# Side-chain replacements in a nanobody designed against a glutaredoxin domain-containing protein

The target was a glutaredoxin domain-containing protein from Spirochaetaceae.

Target sequence (possibly one domain of the protein): MSYIESVDYKKVEGSKTKPALRVYALSTCAFCEKAMNFLKEHEYAYEYLFMDLIDREVKKSIKAELKEKHGSIPLFPLLVVDGEQAVSGFTEEKWRELLDIE

Starting nanobody (numbered sequentially, not by an antibody scheme): EVQLQASGGGFVQPGGSLRLSCAASGYDSDGYIMGWFRQAPGKEREFVSAIRSFRGVATYYADSVKGRFTISRDNSKNTVYLQMNSLRAEDTATYYCAPTEIGPDGEVEPPFDYWGQGTQVTVSS

A model of the two together, with the target as the first chain:
Amino acid sequence: MSYIESVDYKKVEGSKTKPALRVYALSTCAFCEKAMNFLKEHEYAYEYLFMDLIDREVKKSIKAELKEKHGSIPLFPLLVVDGEQAVSGFTEEKWRELLDIE
Amino acid sequence: EVQLQASGGGFVQPGGSLRLSCAASGYDSDGYIMGWFRQAPGKEREFVSAIRSFRGVATYYADSVKGRFTISRDNSKNTVYLQMNSLRAEDTATYYCAPTEIGPDGEVEPPFDYWGQGTQVTVSS
């Protein structure tokens, strides 16, 4: 069982339940807040995890697994779409492109 | 592409001063906690100082540098500075900057596996 699937993500309701969205964030990161507000404004359902608030060893395992699966990830937030495609850091332009908005 | 460029290192006598710069590009660093770390030969990388520039300014220092080092940020240049005064031989190290986080136990860590190039500080008599 992977560490990514072993943690309790917080869920945010939204009318757009596809694609499945997962946000890896820091509770102290202003761009993480902006990113999640962006998802909320566009009515996406998503789940998120604050990496700075979980057990240190679990965090290290999740970081390693995410890096192996998605490559180098220098910034939070990390958006993962349908468990496959990932974008590191928030810009509205890149997240619109990834989510095919407009 | 995210890039962090640390610079300003050099050779200095004990008691001297240096000012390090960390220029960020490819992202806006003022939404993150930015940290300075250092690694001496044969030792593990250790935390030096950090600055939060959003929701009010907060600064953090390792006990070994308090009162001697000052971290600051130029909001207009996406650049963080570390003013190092009263330098000692034990401050000799390669200095790195990185976005960082503060965990629930107060431990400071960079977000992921990105450190950029460091700048060498050598304090010798």
């Amino acid at each position: 069982m992977s560490y990514i699937e072993s943690v309790d993500y917080k869920k945010v309701e939204g009318s757009k339940t596809k694609p499945a969205l997962r946000v890896y964030a820091l509770s102290t990161c202003a761009f993480c807040e902006k990113a999640m507000n962006f998802l909320k404004e566009h009515e996406y359902a998503y789940e998120y995890l604050f990496m700075d608030l979980i057990d240190r060893e679990v965090k290290k395992s999740i970081k390693a697994e995410l890096k192996e699966k998605h490559g180098s990830i220098p910034l939070f937030p990390l958006l993962v779409v349908d468990g496959e495609q990932a974008v590191s850091g928030f810009t509205e332009e890149k997240w619109r492109e990834l989510l095919d908005i407009e | 592409e995210v890039q962090l460029q640390a610079s300003g290192g050099g050779f200095v006598q004990p008691g001297g001063s240096l000012r390090l710069s960390c220029a960020a590009s490819g992202y806006d660093s003022d939404g993150y906690i930015m940290g300075w770390f250092r690694q001496a030969p044969g030792k593990e990388r250790e935390f030096v100082s950090a600055i939060r520039s959003f929701r009010g300014v907060a600064t953090y220092y390792a006990d070994s540098v308090k009162g001697r080092f000052t971290i600051s940020r130029d909001n207009s240049k996406n650049t963080v500075y570390l003013q190092m005064n009263s330098l000692r031989a034990e401050d000799t190290a390669t200095y790195y900057c990185a976005p960082t986080e503060i965990g629930p136990d107060g431990e400071v860590e960079p977000p992921f596996d990105y450190w950029g190039q460091g700048t060498q500080v050598t304090v010798s008599s």

All structures and outcomes were computed rather than measured, with each variant judged by a score of its predicted interface.

## 1. Pro111 to Val and Phe112 to Trp

Replacing Pro111 with Val and Phe112 with Trp in the binder's CDR3 was predicted to be neutral, so the starting design remained the running best. Val111 kept the backbone hydrogen bond to target Lys63 and the contact with Phe76, and also reached Leu26. Trp112 retained the packing against target Lys63, Ile73 and Phe76, adding Leu66, Pro74 and a hydrogen bond to the Ile73 backbone. This broader contact brought no net advantage.

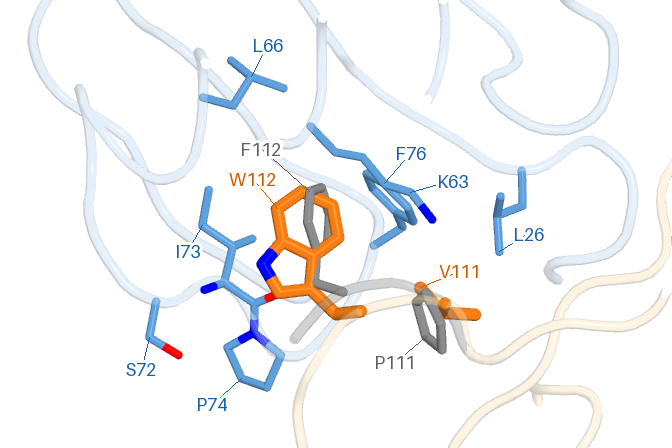
Pro111 to Val and Phe112 to Trp, with old side chains in gray, new ones in orange and target residues, including Lys63, Ile73 and Phe76, in blue. Here and below, any dashes link polar atoms that lie close in one sampled model; the discussion ignores those that don't recur across predictions.

## 2. Gly31 to Glu

The CDR1 replacement Gly31 to Glu was inferior by the score and was discarded. Glycine had formed a backbone-to-backbone hydrogen bond with target Ala30, whereas the variant could not be placed on the target with confidence. Such a close approach of two backbones may leave little room for a long, charged side chain.

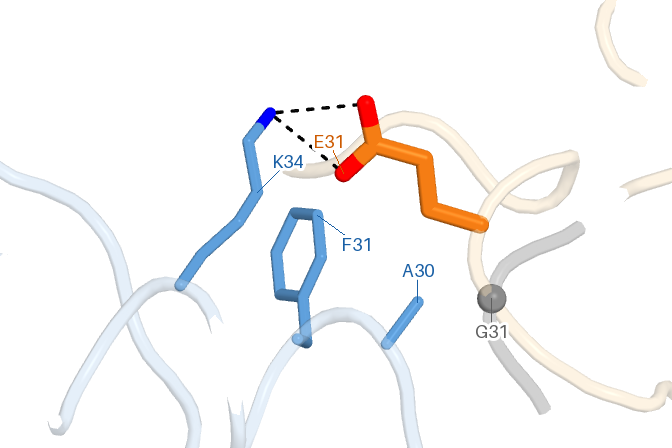
Gly31 to Glu, beside target Ala30, Phe31 and Lys34.

## 3. Asp28 to Ser

Changing Asp28 to Ser in CDR1 was predicted to be neutral, and the running best stood. Aspartate had rested against target Phe31, which the smaller serine only grazed. Neither that packing nor the negative charge appeared essential here.

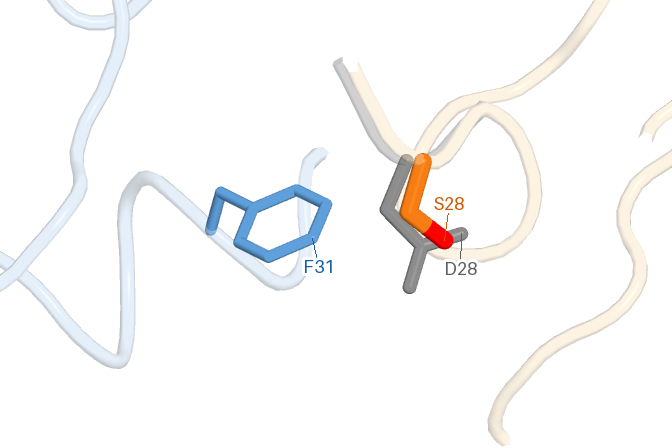
Asp28 to Ser, next to target Phe31.

## 4. Gly103 to Leu

The variant carrying Gly103 to Leu in CDR3 scored about level with the running best and was not retained. Glycine had made marginal contact with target Asp52, and leucine made equally marginal contact with Arg56 and Lys59. The added hydrophobic group apparently found little to pack against among these charged residues.

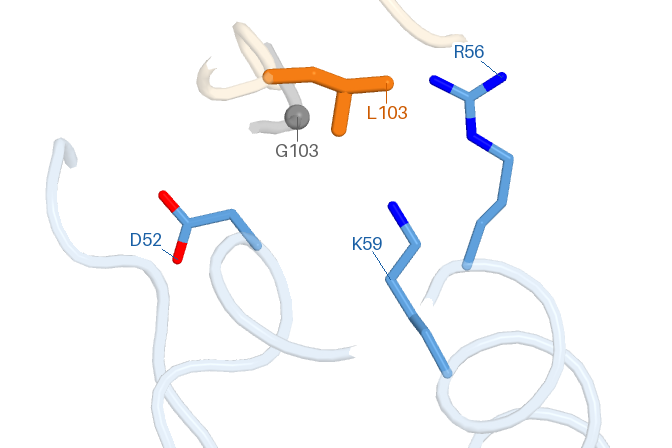
Gly103 to Leu, with target Asp52, Arg56 and Lys59.

## 5. Pro104 to Gln

Pro104 to Gln, also in CDR3, was predicted to be neutral and was set aside. Glutamine preserved the contact with target Leu53 and added a backbone hydrogen bond to Asp52. Binder Ile102 gained a backbone hydrogen bond to target Thr28, and binder Glu109 settled against target Leu26 and Lys59. However, binder Glu101 lost its salt bridges to target Lys59 and Lys63, and binder Phe54 left target Thr28. The gains and losses may have cancelled.

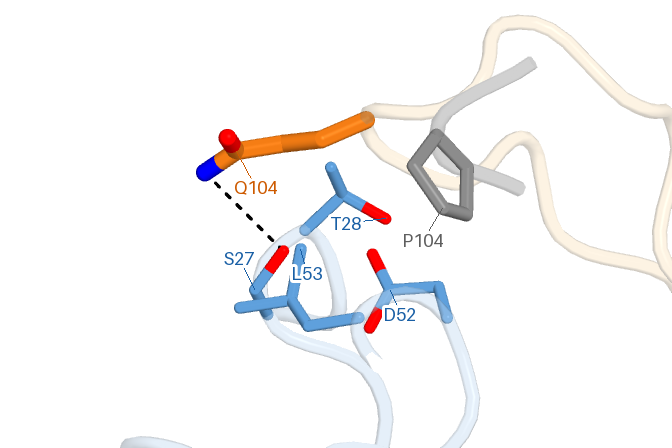
Pro104 to Gln near target Thr28, Asp52 and Leu53, with the old binder superimposed on the new pose.

## 6. Pro111 to Ser and Tyr114 to Gln

Together, the CDR3 replacements Pro111 to Ser and Tyr114 to Gln were predicted to be beneficial, and both entered the running best. Ser111 kept the backbone hydrogen bond to target Lys63 but lacked proline's packing on Phe76 in this model. Position 114 stayed peripheral, brushing target Ser72 instead of Pro74. Elsewhere, binder Ile33 gained contact with target Thr28, and binder Pro99 lost contact with target Leu75. These shifts did not clearly explain the improvement, and neither replacement could be credited alone.

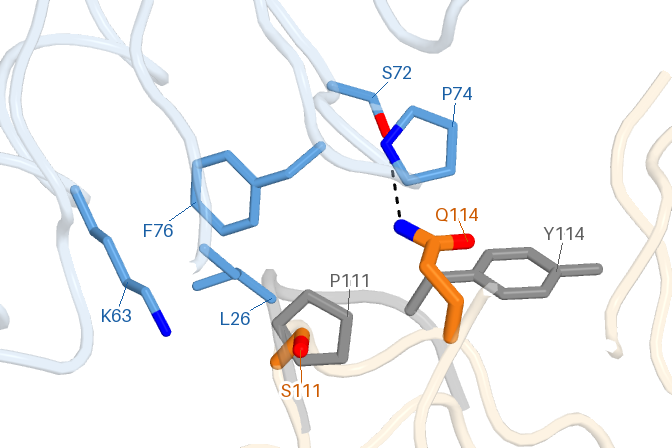
Pro111 to Ser and Tyr114 to Gln, with target Lys63, Ser72, Pro74 and Phe76.

## 7. Glu101 to Tyr

Replacing Glu101 with Tyr in CDR3 was predicted to be deleterious, so glutamate stayed. It had packed against target Leu26 while forming salt bridges with Lys59 and Lys63. Tyrosine contacted target Leu26, Asp52 and Lys59 and hydrogen-bonded to Lys59, but had no charge to offer the lysines, a likely reason for the decline. Binder Pro99 regained target Leu75, while binder Gly31, Ile33 and Phe54 lost contacts at target Thr28 or Ala30, which may also have mattered.

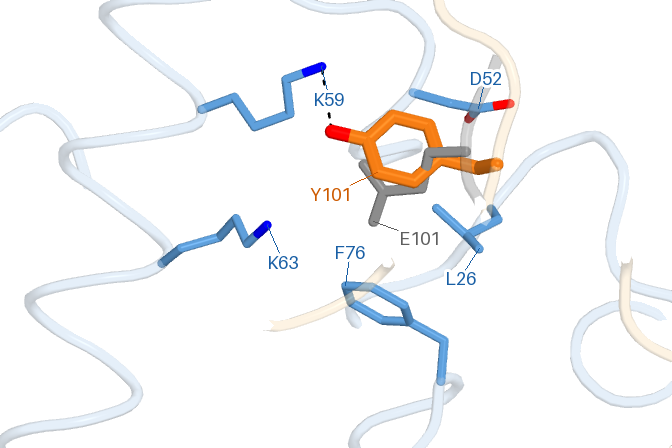
Glu101 to Tyr, among target Leu26, Asp52, Lys59 and Lys63.

## 8. Glu109 to Asp

Shortening Glu109 to Asp in CDR3 gave a variant that was superior by the score and became the running best. Both acids formed salt bridges with target Arg56 and Lys59, so the contacts alone did not account for the difference. Aspartate has one fewer rotatable bond and may have held the same charge in place more readily.

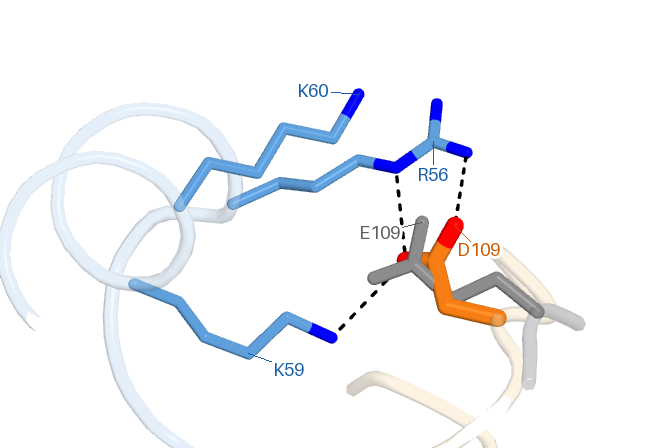
Glu109 to Asp, beside target Arg56, Lys59 and Lys60.

## 9. Ser111 to Glu

Ser111 to Glu in CDR3 was predicted to be strongly deleterious and was rejected. In the model of the running best, serine lay against target Phe76. Glutamate kept that contact, reached target Leu26 and made a backbone hydrogen bond to Lys63, so no lost contact explained the result. Pressing a carboxylate against leucine and phenylalanine without a salt bridge may have carried a heavy desolvation cost. The uncharged proline, valine and serine had all been accommodated here.

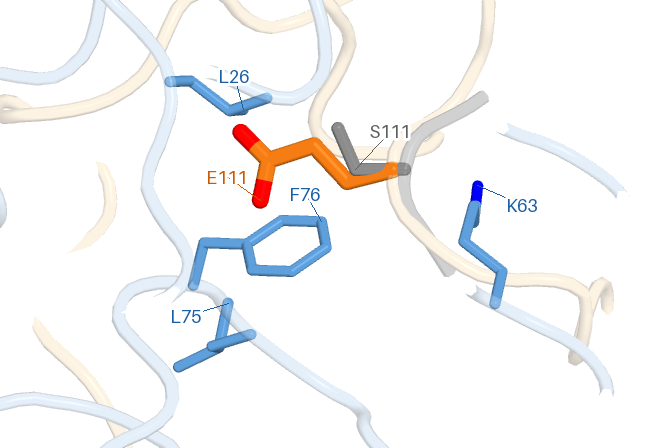
Ser111 to Glu, with target Leu26, Lys63, Leu75 and Phe76.

## 10. Ile33 to Thr and Phe54 to Tyr

Combining Ile33 to Thr in CDR1 with Phe54 to Tyr in CDR2 was predicted to be neutral, and neither was carried forward. Thr33 gave up most of isoleucine's contact with target Thr28, although binder Arg52 came to pack there. Tyr54 kept phenylalanine's contacts with target Thr28 and Ala30 and added Cys29 and Glu33, hydrogen-bonding to the latter. A loss at one position may have offset a gain at the other, or both may have mattered little.

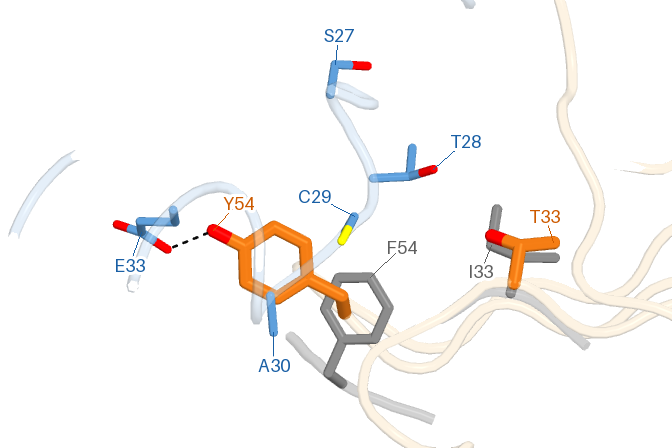
Ile33 to Thr and Phe54 to Tyr, near target Thr28, Cys29, Ala30 and Glu33.

## 11. Phe112 to Asn

The CDR3 replacement Phe112 to Asn was predicted to be beneficial and joined the running best. Phenylalanine had by this stage been lying against target Pro74 and Leu75. Asparagine kept the Pro74 contact and hydrogen-bonded to that residue's backbone, suggesting that a compact polar group suited this loop. Tryptophan had also bonded to the loop's backbone in variant 1, with no net gain, so size or bond geometry probably counted too.

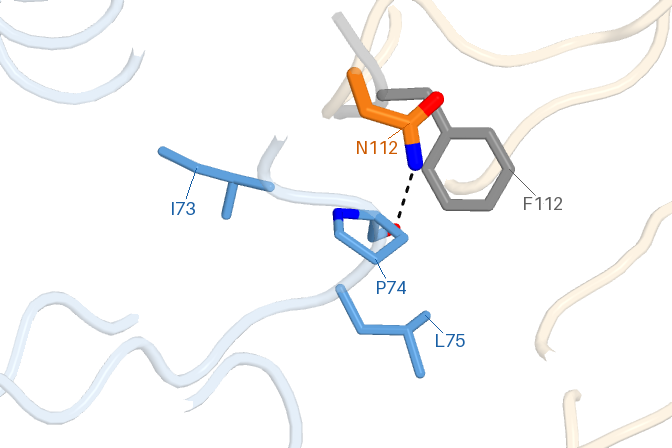
Phe112 to Asn, alongside target Ile73, Pro74 and Leu75.

## 12. Arg52 to Asn and Phe54 to Trp

With Arg52 to Asn and Phe54 to Trp in CDR2, the variant was superior by the score and took over as the running best. Neither arginine nor asparagine at binder position 52 contacted the target consistently. Phe54 had covered target Thr28, Cys29 and Ala30, whereas Trp54 covered Thr28, Ala30 and Glu33. The larger ring may have fitted the start of this helix better, but its effect could not be separated from the removal of arginine's positive charge.

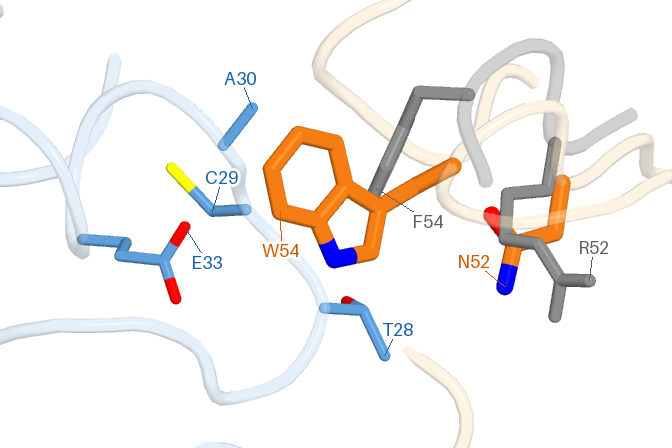
Arg52 to Asn and Phe54 to Trp, with target Thr28, Cys29, Ala30 and Glu33.

## 13. Glu101 to Asp and Glu107 to Asp

The paired CDR3 replacements Glu101 to Asp and Glu107 to Asp were inferior by the score and were dropped. Asp101 reproduced the packing on target Leu26 and Asp52 and the salt bridges to Lys59 and Lys63. Asp107 still touched target Arg56 but no longer formed a salt bridge with it. Insufficient reach at position 107 was a plausible cause, though it was not tested alone. The benefit of a shorter acid at position 109 did not extend to this pair.

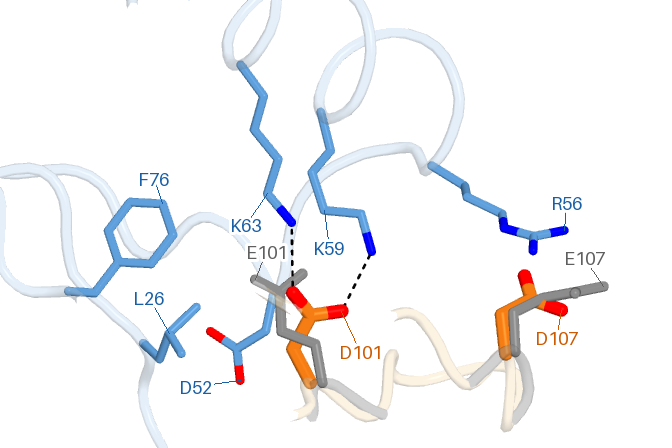
Glu101 to Asp and Glu107 to Asp, near target Arg56, Lys59 and Lys63.

## 14. Asp109 to Thr

Changing Asp109 to Thr in CDR3 was predicted to be severely deleterious, leaving the running best unchanged. Aspartate had paired with target Arg56 and Lys59, while the threonine variant yielded no reliable binding geometry. Since both glutamate and aspartate had supported those salt bridges, loss of the negative charge was the likeliest explanation.

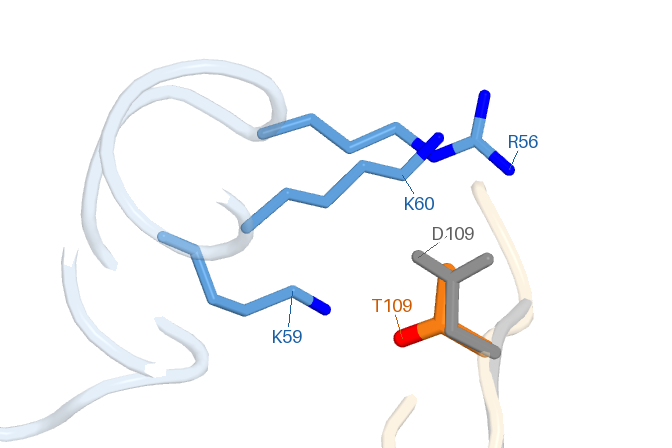
Asp109 to Thr near target Arg56, Lys59 and Lys60, with the variant overlaid on the earlier design's pose.

## 15. Tyr32 to Trp

Tyr32 to Trp in CDR1 was far inferior by the score, and tyrosine was retained. Both rings packed against target Cys29, Phe31 and Leu75, but only tyrosine hydrogen-bonded to the backbone of target Phe76. The binder's framework residue Val2 also lost contact with target Pro74. Aromatic bulk therefore seemed insufficient at this site, where the tyrosine hydroxyl probably supplied a precisely placed anchor.

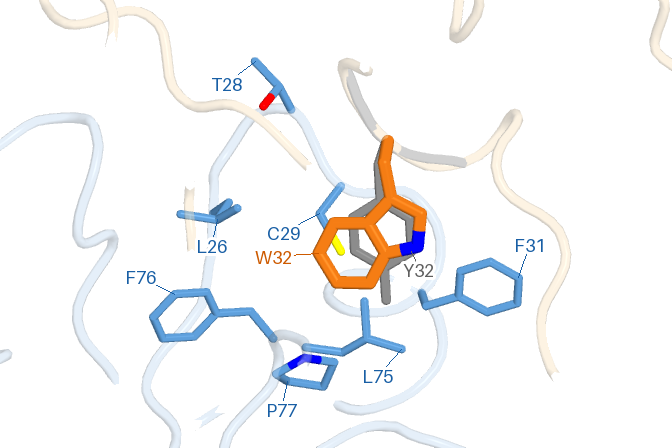
Tyr32 to Trp, among target Cys29, Phe31, Leu75 and Phe76.

## 16. Glu101 to Arg and Asp109 to Glu

Introducing Glu101 to Arg together with Asp109 to Glu in CDR3 was predicted to be strongly deleterious, and neither was kept. The two original acids had between them formed salt bridges with target Arg56, Lys59 and Lys63, but the variant's placement was too uncertain to assign contacts. Glutamate at position 109 had been workable earlier, though inferior to aspartate. Repulsion between binder Arg101 and the target lysines therefore probably added to that smaller penalty.

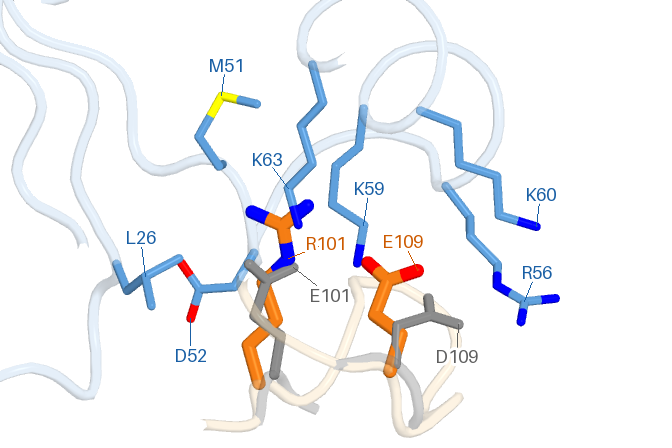
Glu101 to Arg and Asp109 to Glu near target Arg56, Lys59 and Lys63, with the variant overlaid on the earlier design's pose.

## 17. Tyr27 to Gln and Asp109 to Ser

The variant combining Tyr27 to Gln in CDR1 with Asp109 to Ser in CDR3 was far inferior by the score and was not adopted. Gln27 lay against target Phe31 rather than Leu75, and binder Val2 and Asp28 lost their respective contacts with target Pro74 and Phe31. Ser109 only skimmed target Lys59, forfeiting the salt bridges to it and to Arg56. Variant 14 suggested that losing this acid could suffice, although Gln27 may have contributed.

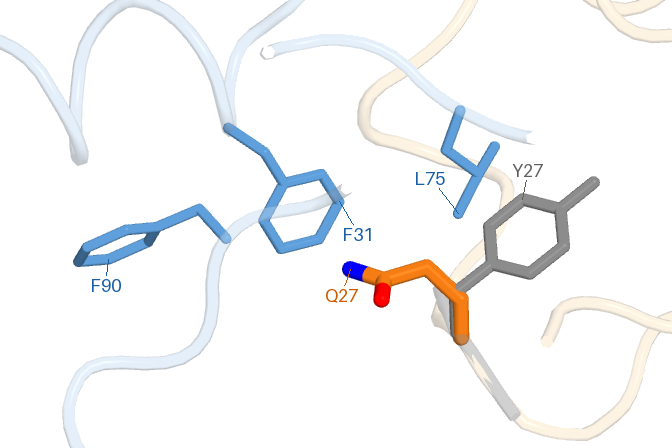
Tyr27 to Gln, with target Phe31, Leu75 and Phe90.

## The final design and the target's preferences

The best design overall was variant 12, which was far superior to the start by the score and had a confidently predicted interface. It carried Arg52 to Asn, Phe54 to Trp, Glu109 to Asp, Pro111 to Ser, Phe112 to Asn and Tyr114 to Gln.

Final sequence: EVQLQASGGGFVQPGGSLRLSCAASGYDSDGYIMGWFRQAPGKEREFVSAINSWRGVATYYADSVKGRFTISRDNSKNTVYLQMNSLRAEDTATYYCAPTEIGPDGEVDPSNDQWGQGTQVTVSS

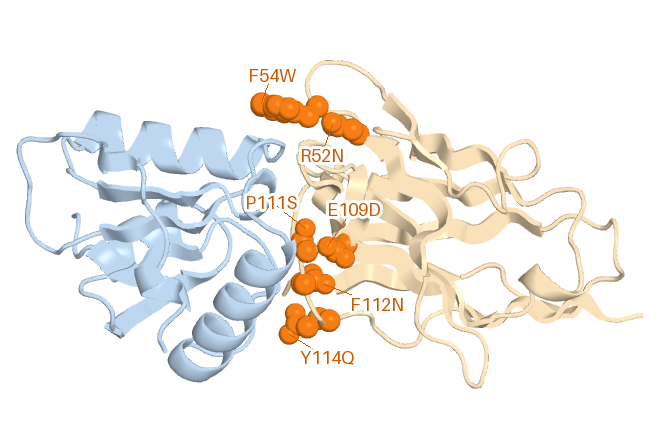
The final complex, with the target in pale blue, the binder in pale orange and side chains that differ from the start as orange spheres.

The predictions favored an acidic CDR3 facing target Arg56, Lys59 and Lys63, with side-chain length matched to position: aspartate at 109, and glutamates at 101 and 107 rather than a pair of aspartates. Binder Arg55 and Asp113 formed further salt bridges, to target Glu33 and Lys67 respectively, but were never varied. Near target Pro74 and Phe76, the preference shifted to compact, uncharged residues, namely binder Asn112 and Ser111, the latter introduced together with Gln114.

In CDR1, the predictions favored Gly31 and Tyr32, which hydrogen-bonded to the target backbone at Ala30 and Phe76. In CDR2, they favored Trp54 over target Thr28, Ala30 and Glu33, in combination with binder Asn52. Binder positions 28, 103 and 104 tolerated the single replacements tried.

The changes to avoid, by these predictions, were removing the negative charge at binder position 101 or 109, placing glutamate at 31 or 111, and exchanging Tyr32 for tryptophan. Additional contacts alone did not reliably help, and well-placed charges and hydrogen bonds appeared to matter more.